# Side-chain changes in a minibinder against a RimJ/RimL family N-acetyltransferase

The target is a RimJ/RimL family protein N-acetyltransferase from Actinomycetota.

Target sequence: MHFERVVTERLTLEPIGRTVAEAIVNGDVAQVEAGDGWPHDDTCDGLRMALRLGHAPGWLVVVDGVVIGDCGVHGAPDADGRVELGYGLSAAYRGRGYGSELVRAAAQALRRQPDVRQVVARGVLRENRPSRRALERAGFRVTHEDARTVSYALD

Starting minibinder sequence: SKTALQLAEDILVMFEFYAKRRKDLVSKETVEKERKKILSLIKKIKESSPNGKDTPESKKYLEEAKKILEKMRNASDADKN

Computed backbone of the complex, before any changes:
């Protein structure tokens, strides 16, 4: 997986270097302008997995030079070319349309890679309306739905 | 290039990551059952690869571990019951 720098209307998706990822998981954010409430527990879990497996860590989500979140994938593409998107924004930066802008840009960038045929979000809780709205606004379609969860894909 | 053992150990790491993400879809009892299966497969890979070299048996056990990971990765509410 390759995480090229992406610029959107308001966001920069900044590739995370291995040295920066190692610093973040050890509680050291001095190399970046950390926004309020970033990093959080899910940030470090994803970075630790990528570091352990020798995978590229993903992107920082940046607005006006300030890191407000992170984004990446849960593992390599599967046999069908699917990758599962993972992202998080600090609570202070939610509800401003950043989620859908982020998800759209990340999915489009991943989809341009030759081994990625589809970007997915699995098992989103039905009551997680912010995440569902962000995915739907980004053009993801529902692929599976049951009493508790909704799953999405972008082709 | 990674050996079957290295890949199976990576599968355990990924399994734990997904199990945490699927905590609302998959019971703790099911997670523990599947974890034990992966640990057993890692042991079998070690036993079938005494010099660390892959064999047809170690690759077969690796494929079994991949199936367990894929099931956890794709877990949904329907799979919980």
């Amino acid at each position: 997986m390759h995480f090229e720098r992406v610029v959107t209307e308001r966001l920069t998706l900044e590739p995370i270097g291995r040295t920066v990822a190692e610093a973040i998981v050890n509680g050291d954010v001095a190399q970046v302008e950390a926004g309020d409430g970033w990093p959080h527990d899910d940030t470090c879990d994803g970075l630790r997995m990528a570091l352990r497996l020798g995978h590229a860590p993903g992107w920082l989500v940046v607005v006006d030079g300030v890191v407000i979140g992170d984004c990446g994938v849960h593992g390599a593409p599967d046999a069908d070319g699917r990758v599962e998107l993972g992202y998080g924004l600090s609570a202070a930066y939610r509800g401003r349309g950043y989620g859908s802008e982020l998800v759209r840009a990340a999915a489009q960038a991943l989809r341009r890679q030759p081994d990625v045929r589809q970007v997915v979000a699995r098992g989103v809780l039905r009551e997680n309306r912010p995440s569902r709205r962000a995915l739907e606004r980004a053009g993801f379609r529902v692929t599976h739905e049951d009493a508790r969860t909704v799953s999405y894909a972008l082709d | 290039s990674k050996t079957a053992l290295q890949l199976a150990e990576d599968i355990l790491v990924m399994f734990e990551f997904y199990a945490k993400r699927r905590k609302d879809l998959v019971s703790k009892e099911t997670v523990e059952k599947e974890r034990k299966k992966i640990l057993s497969l890692i042991k079998k890979i070690k036993e079938s690869s005494p010099n660390g070299k892959d064999t047809p048996e170690s690759k077969k056990y690796l494929e079994e571990a991949k199936k367990i990971l894929e099931k956890m990765r794709n877990a949904s509410d329907a799979d919980k019951n």

All structures and outcomes here are computed predictions, not measurements, and real binding may differ.

## The first helix

The first candidate, D10Y/F17L/Y18G, is expected to bind far more weakly than its parent, the starting design. In the parent, binder D10 rests against target L53, F17 lies across target D45, M49 and H74, and Y18 hydrogen bonds to the backbone of H74. The candidate has no reliable placement on the target. Removing two neighbouring aromatic rings plausibly costs much of the contact surface, but the three changes cannot be separated.

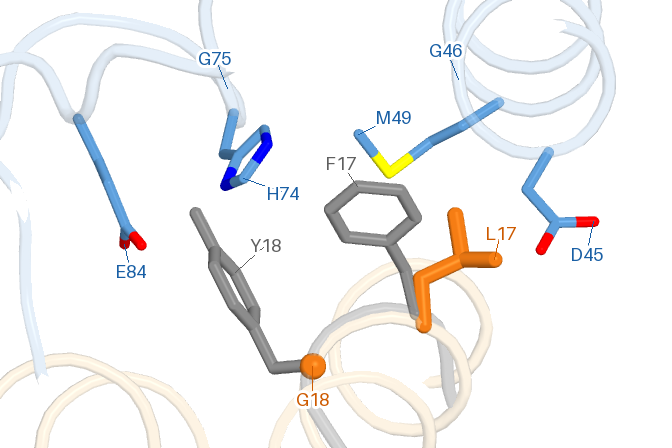
F17L and Y18G laid onto the parent's pose near target D45, M49, H74 and E84, with old side chains in gray, new ones in orange and target residues in blue. These views use one predicted model apiece and draw its polar contacts as dashes; the text follows the consensus of the predictions, so the two can differ.

With D10Y/F17L/D77H in place, the binder is predicted to fall far below the parent. Again the model finds no dependable pose, although Y18 is retained and the change at binder position 77 removes a negative charge near target D146. Suspicion falls on the two changes shared with the previous candidate, D10Y and F17L.

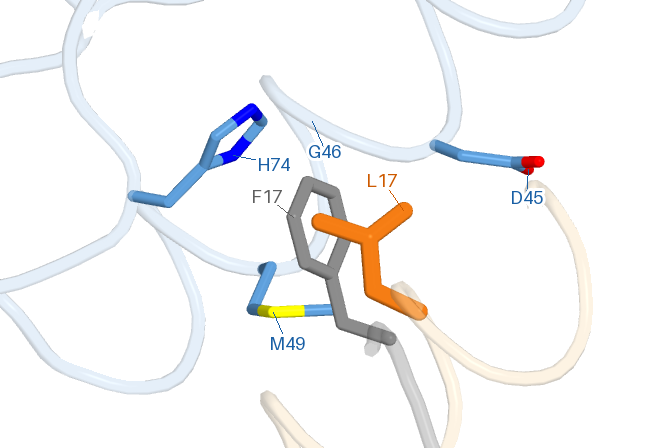
F17L beside target D45, G46, M49 and H74.

Under M14I, the modelled interface becomes stronger. Binder M14 touches only target L53, whereas I14 reaches both L53 and M49. Binder V13 also gains contact with M49, K2 hydrogen bonds to the backbone of L53, and Y18 trades its bond to the backbone of target H74 for one to E84. The compact, branched isoleucine probably seats the helix better on this hydrophobic patch. M14I is carried forward in the new parent.

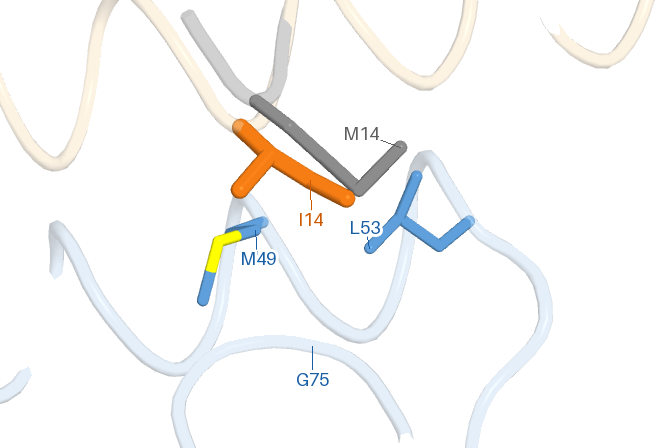
M14I beside target M49, L53 and G75.

## The loop after the first helix, and the third helix

The next candidate is D24E/L25V/E70M, and it is a much looser predicted binder than the parent. Binder L25 sits against target L125, R148 and T149, but the shorter valine only grazes T149. E24 leans on L125 in place of the backbone hydrogen bond that D24 makes to R148, and M70 finds no lasting partner. The binder moves, and V13 loses both M49 and L53, so the disturbance extends well beyond the changed positions.

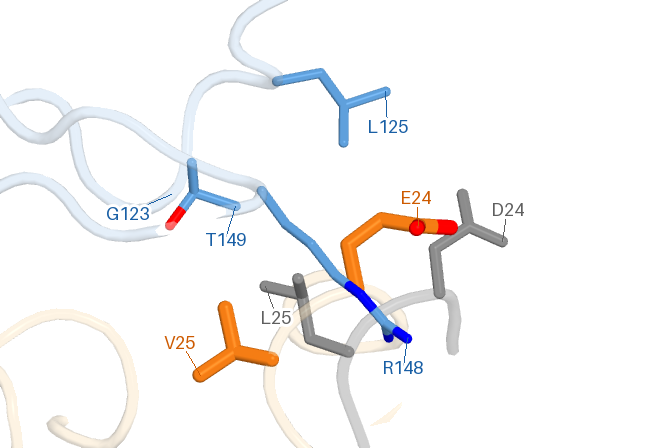
L25V and D24E beside target G123, L125, R148 and T149.

The binder with D24E/P50E roughly matches the parent in predicted affinity. E24 keeps the hydrogen bond to target R148, as suits a bond made through the backbone, and binder position 50 is outside the interface. D24E therefore seems tolerable, which points to L25V, E70M or the combination as the source of the previous loss. The parent is retained.

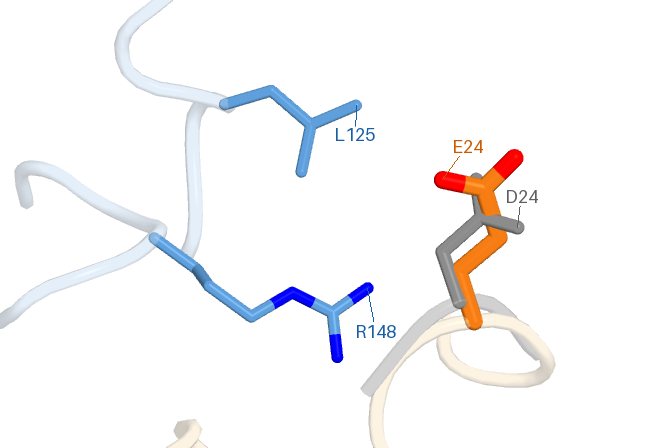
D24E beside target L125 and R148.

The expectation for R21K/R73D is weaker binding. Binder R21 forms a salt bridge with target D42, while K21 lies against H74 instead. D73 turns a like-charge encounter with target R122 into a salt bridge, which looks attractive in isolation. However, the pose changes, I14 leaves target M49 and Y18 loses its bond to E84. The new charge pair apparently does not make up for these losses.

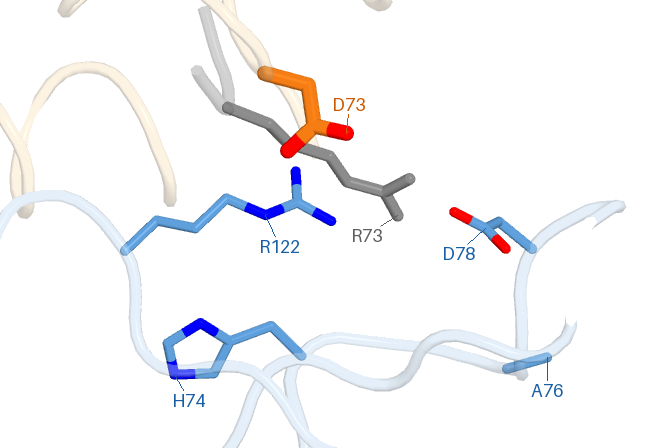
R73D beside target H74, A76, D78 and R122.

With R21K/N74L in place, the binder is predicted to outbind the parent. K21 gives up the salt bridge to target D42 and makes no persistent contact. Binder N74 hydrogen bonds to target R122, whereas L74 packs against it, a reasonable fit given the long aliphatic stem of arginine. Binder Y18 and R22 both leave target E84: Y18 now hydrogen bonds to target H74, and R22 bonds to the backbone of R122 and rests on G123.

R21K thus appears in both a predicted loss and a predicted gain. That suggests its partner changes matter, although neither is tested alone. R21K/N74L joins M14I in the parent.

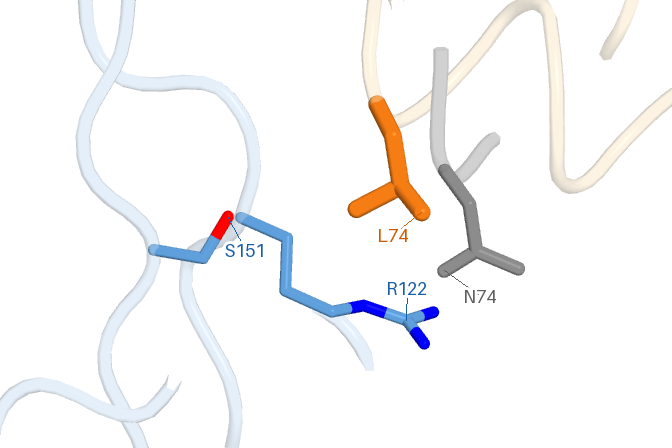
N74L beside target R122 and S151.

## The middle of the first helix

Under F17Y/Y18K, the computed interface becomes much weaker. Y17 covers the same target residues as F17, namely D45, G46, M49 and H74. K18 forms a salt bridge with target E84 but abandons the packing and hydrogen bond that Y18 offers to H74. The binder is displaced, and R22 loses its hold on target R122 and G123. Either the missing ring at position 18 or the added hydroxyl at 17 could be responsible.

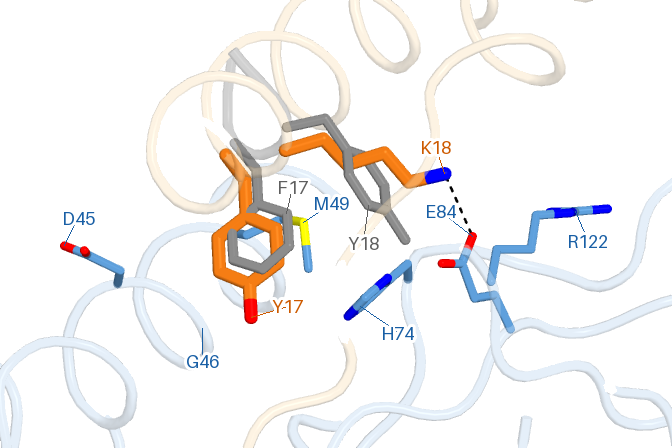
F17Y and Y18K beside target D45, G46, M49, H74, E84 and R122.

The single change F17M gives a far looser binder than the parent, according to the model. The contacts of F17 with target D45, G46, M49 and H74 give way to no trustworthy pose at all. Methionine is also hydrophobic, so shape is the likely issue: a flat, rigid ring can lie close over a glycine and span its neighbours. This also makes F17L a credible contributor to the earlier losses.

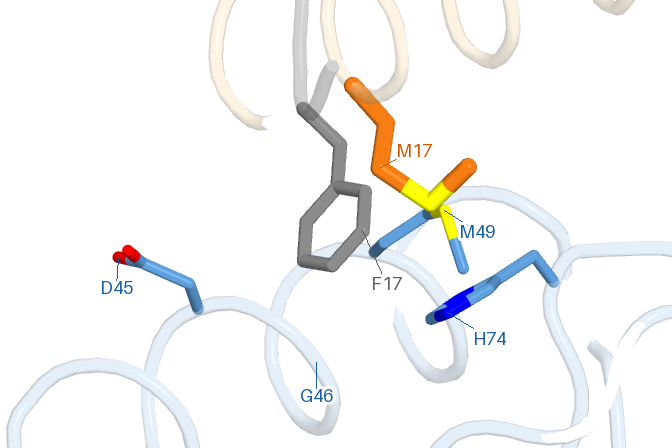
F17M beside target D45, G46, M49 and H74.

The binder with V13N/F17H is expected to underperform the parent by a wide margin. Binder V13 normally packs against target M49, R52 and L53, one helical turn from F17. With polar side chains at both positions, the binder cannot be placed with confidence. Histidine retains a ring, but a smaller and more polar one, and its effect cannot be told apart from that of N13.

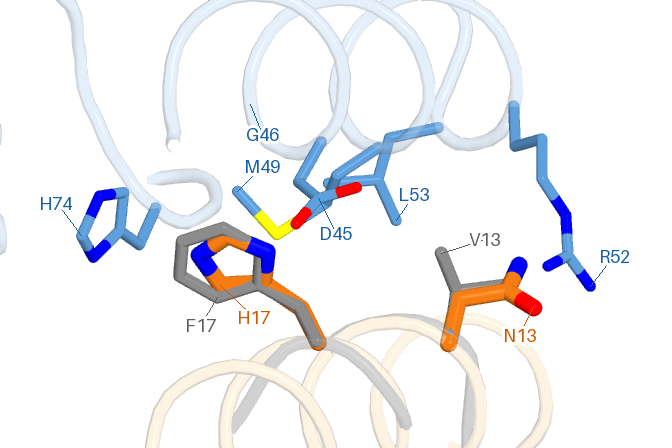
F17H and V13N laid onto the parent's pose near target D45, G46, M49, R52, L53 and H74.

## The third helix and the terminal loop

The prediction for P56E/A75S is essentially unchanged binding. Binder position 56 stays clear of the target, and S75 loses only the glancing contact of A75 with target T149. Binder D24 gains a backbone hydrogen bond to target R148, with no evident net benefit. The parent is retained.

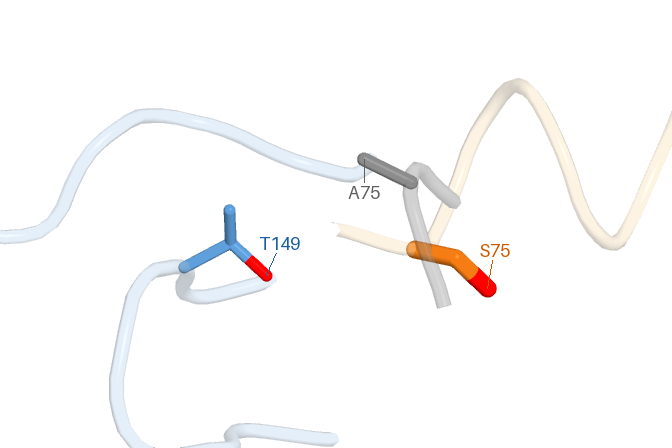
A75S beside target T149.

## Both ends of the interface

With V13S in place, the modelled binder falls far short of the parent. Serine touches only target R52, leaving M49 and L53 without the valine's methyl groups. The binder settles differently, losing the contact of D10 with target L53 and the hydrogen bond of Y18 to H74. Position 13 appears to need nonpolar bulk to hold the helix in place.

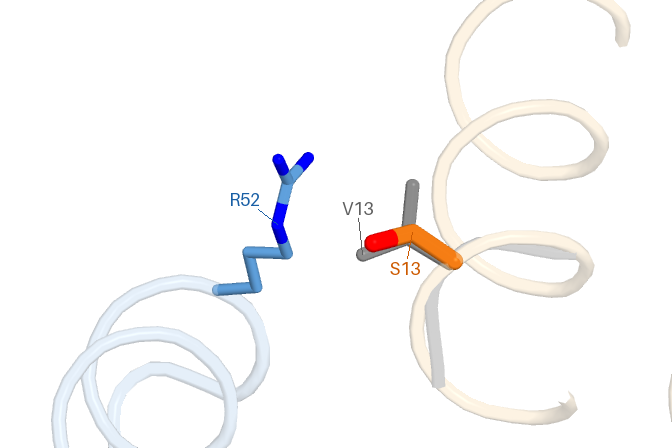
V13S beside target R52, with the parent laid onto the candidate's pose.

Under K20R/L25W/A75D, the predicted interface becomes weaker. R20 keeps the salt bridge of K20 with target D45 but not its packing. Binder L25 lies on target L125 and R148 and hydrogen bonds to R148 through its backbone, while W25 makes no sustained contact, and neither does D75. The pose moves and R22 leaves target R122 and G123. Both valine and tryptophan at position 25 lose the leucine's packing, though neither is tested alone.

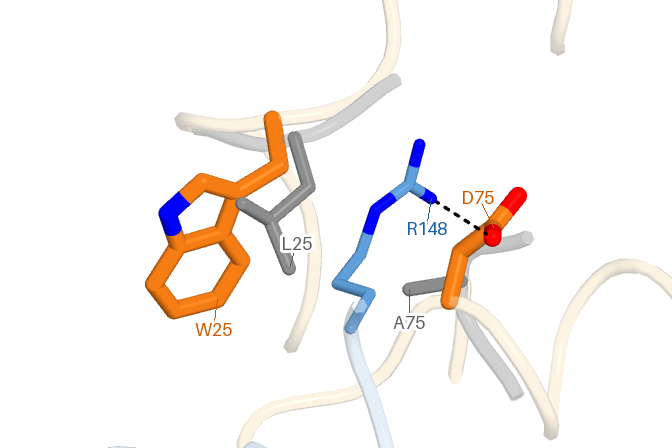
L25W and A75D near target R148, with the parent laid onto the candidate's pose.

A75S is next evaluated alone, and its predicted affinity is about that of the parent. As before, the faint contact with target T149 disappears and binder D24 gains a backbone bond to R148. Both A75S and the earlier P56E therefore look neutral, and neither is carried forward.

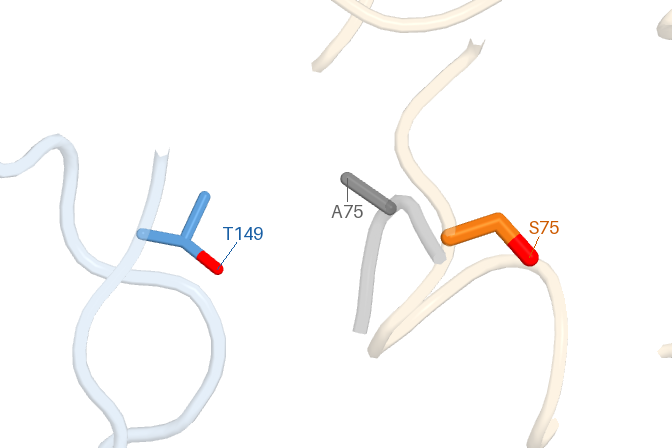
A75S on its own beside target T149.

## Charged residues of the first helix

The binder with R22M is predicted to underperform the parent severely. Binder R22 hydrogen bonds to the backbones of target R122 and G123 and packs on G123, whereas M22 only brushes G123. Methionine is long but has no side-chain hydrogen-bond donors. The guanidinium group probably anchors this end of the helix by engaging backbone carbonyls in the target loop.

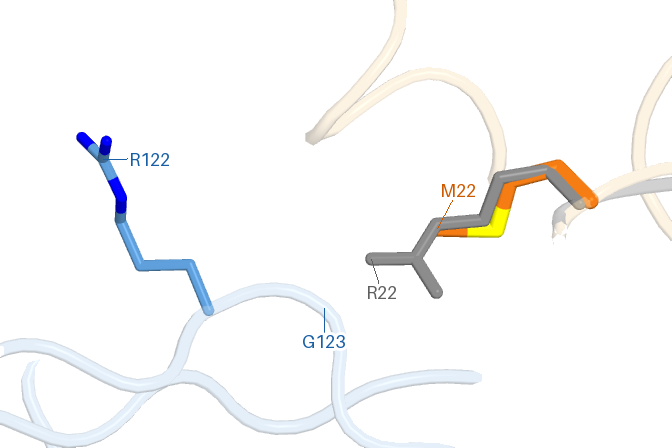
R22M beside target R122 and G123.

K20G is expected to weaken binding. Binder K20 both packs against target D45 and forms a salt bridge with it, and glycine can do neither. Glycine may also destabilize the helix. The predicted cost is clear but smaller than that of R22M.

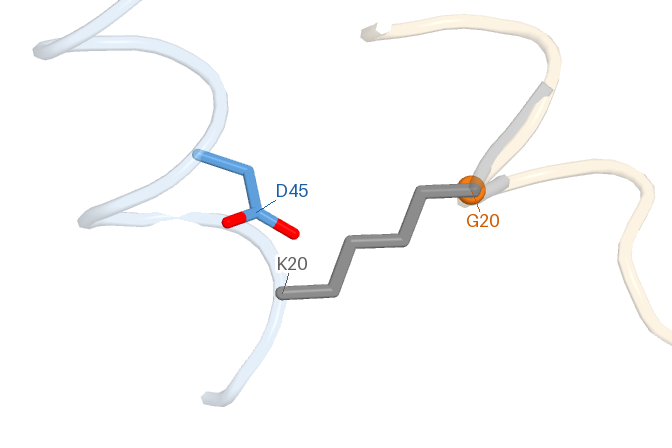
K20G beside target D45.

## The patch around target M49 and L53

With V13M in place, the binder ranks far below the parent in predicted affinity. M13 still touches target R52 and L53 but misses M49. Further along the helix, binder Y18 and R22 engage target E84, and R22 no longer packs on G123. Taken with V13S, this suggests that position 13 needs a particular shape as well as hydrophobicity.

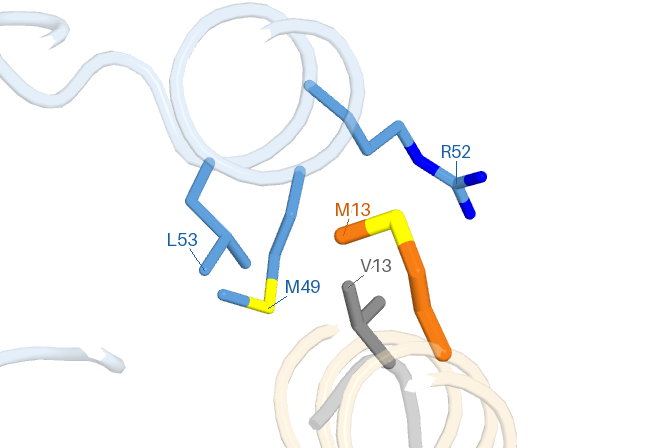
V13M beside target M49, R52 and L53.

Under V13I/E34N/P50E, the computed interface becomes stronger. I13 keeps the valine's contacts with target M49, R52 and L53, while binder positions 34 and 50 remain outside the interface. Isoleucine preserves the β-branch and adds one carbon, which may fill the patch more fully. The contacts themselves do not explain the gain, however, and indirect effects of E34N or P50E are possible. All three changes pass into the parent.

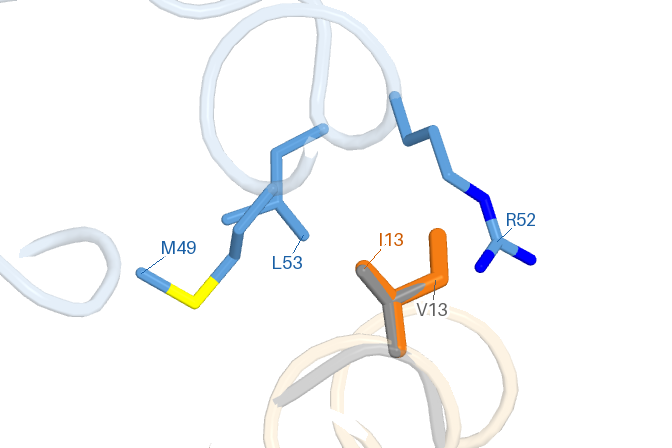
V13I beside target M49, R52 and L53.

The candidate I13M is a much looser predicted binder than this parent. Methionine retains only target R52, losing both M49 and L53, and the binder shifts. A new salt bridge from binder K21 to target D42 does not compensate. Methionine at position 13 now fares poorly in two backgrounds, supporting a preference for a β-branched side chain. The parent is retained.

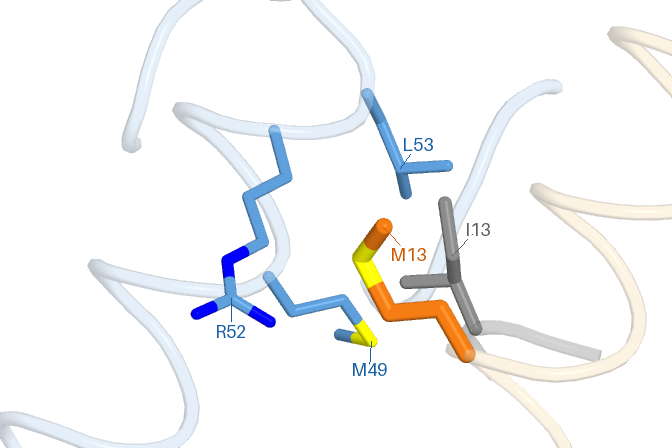
I13M beside target M49, R52 and L53.

## The complex as a whole

The best design carries V13I/M14I/R21K/E34N/P50E/N74L. It is predicted to bind far better than the starting design, and its interface is modelled with confidence.

Final sequence: SKTALQLAEDILIIFEFYAKKRKDLVSKETVEKNRKKILSLIKKIKESSENGKDTPESKKYLEEAKKILEKMRLASDADKN

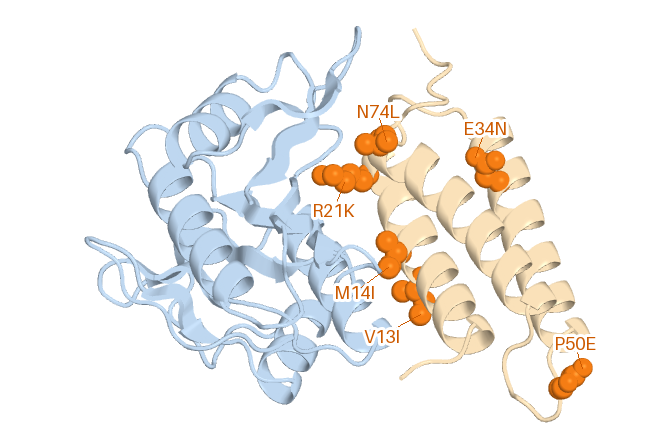
The final complex, with the target in pale blue, the binder in pale orange and the side chains that differ from the start as orange spheres.

## What the target wants from a binder

The predictions favor a helix that presents branched hydrophobic side chains to target M49 and L53. Isoleucine suits binder position 14, and isoleucine or valine suits 13. Position 17 favors phenylalanine, spread over target D45, G46, M49 and H74; every candidate that replaces it fares much worse. Y18 packs on and hydrogen bonds to target H74, although its contribution is never isolated.

Further along, the predictions favor lysine at binder position 20 to pair with target D45, and especially arginine at 22 to hydrogen bond to the backbone of target R122 and G123. With less direct evidence, they favor leucine at 25 against target L125 and at 74 against target R122. Binder E70 and R73 add salt bridges to target R122 and E84, respectively, in the final model.

The changes to avoid, on these predictions, are serine or methionine at binder position 13, loss of the ring at 17, and removal of the charged side chains at 20 and 22. New salt bridges are no guarantee of improvement, since several appear in candidates that lose packing and shift on the target.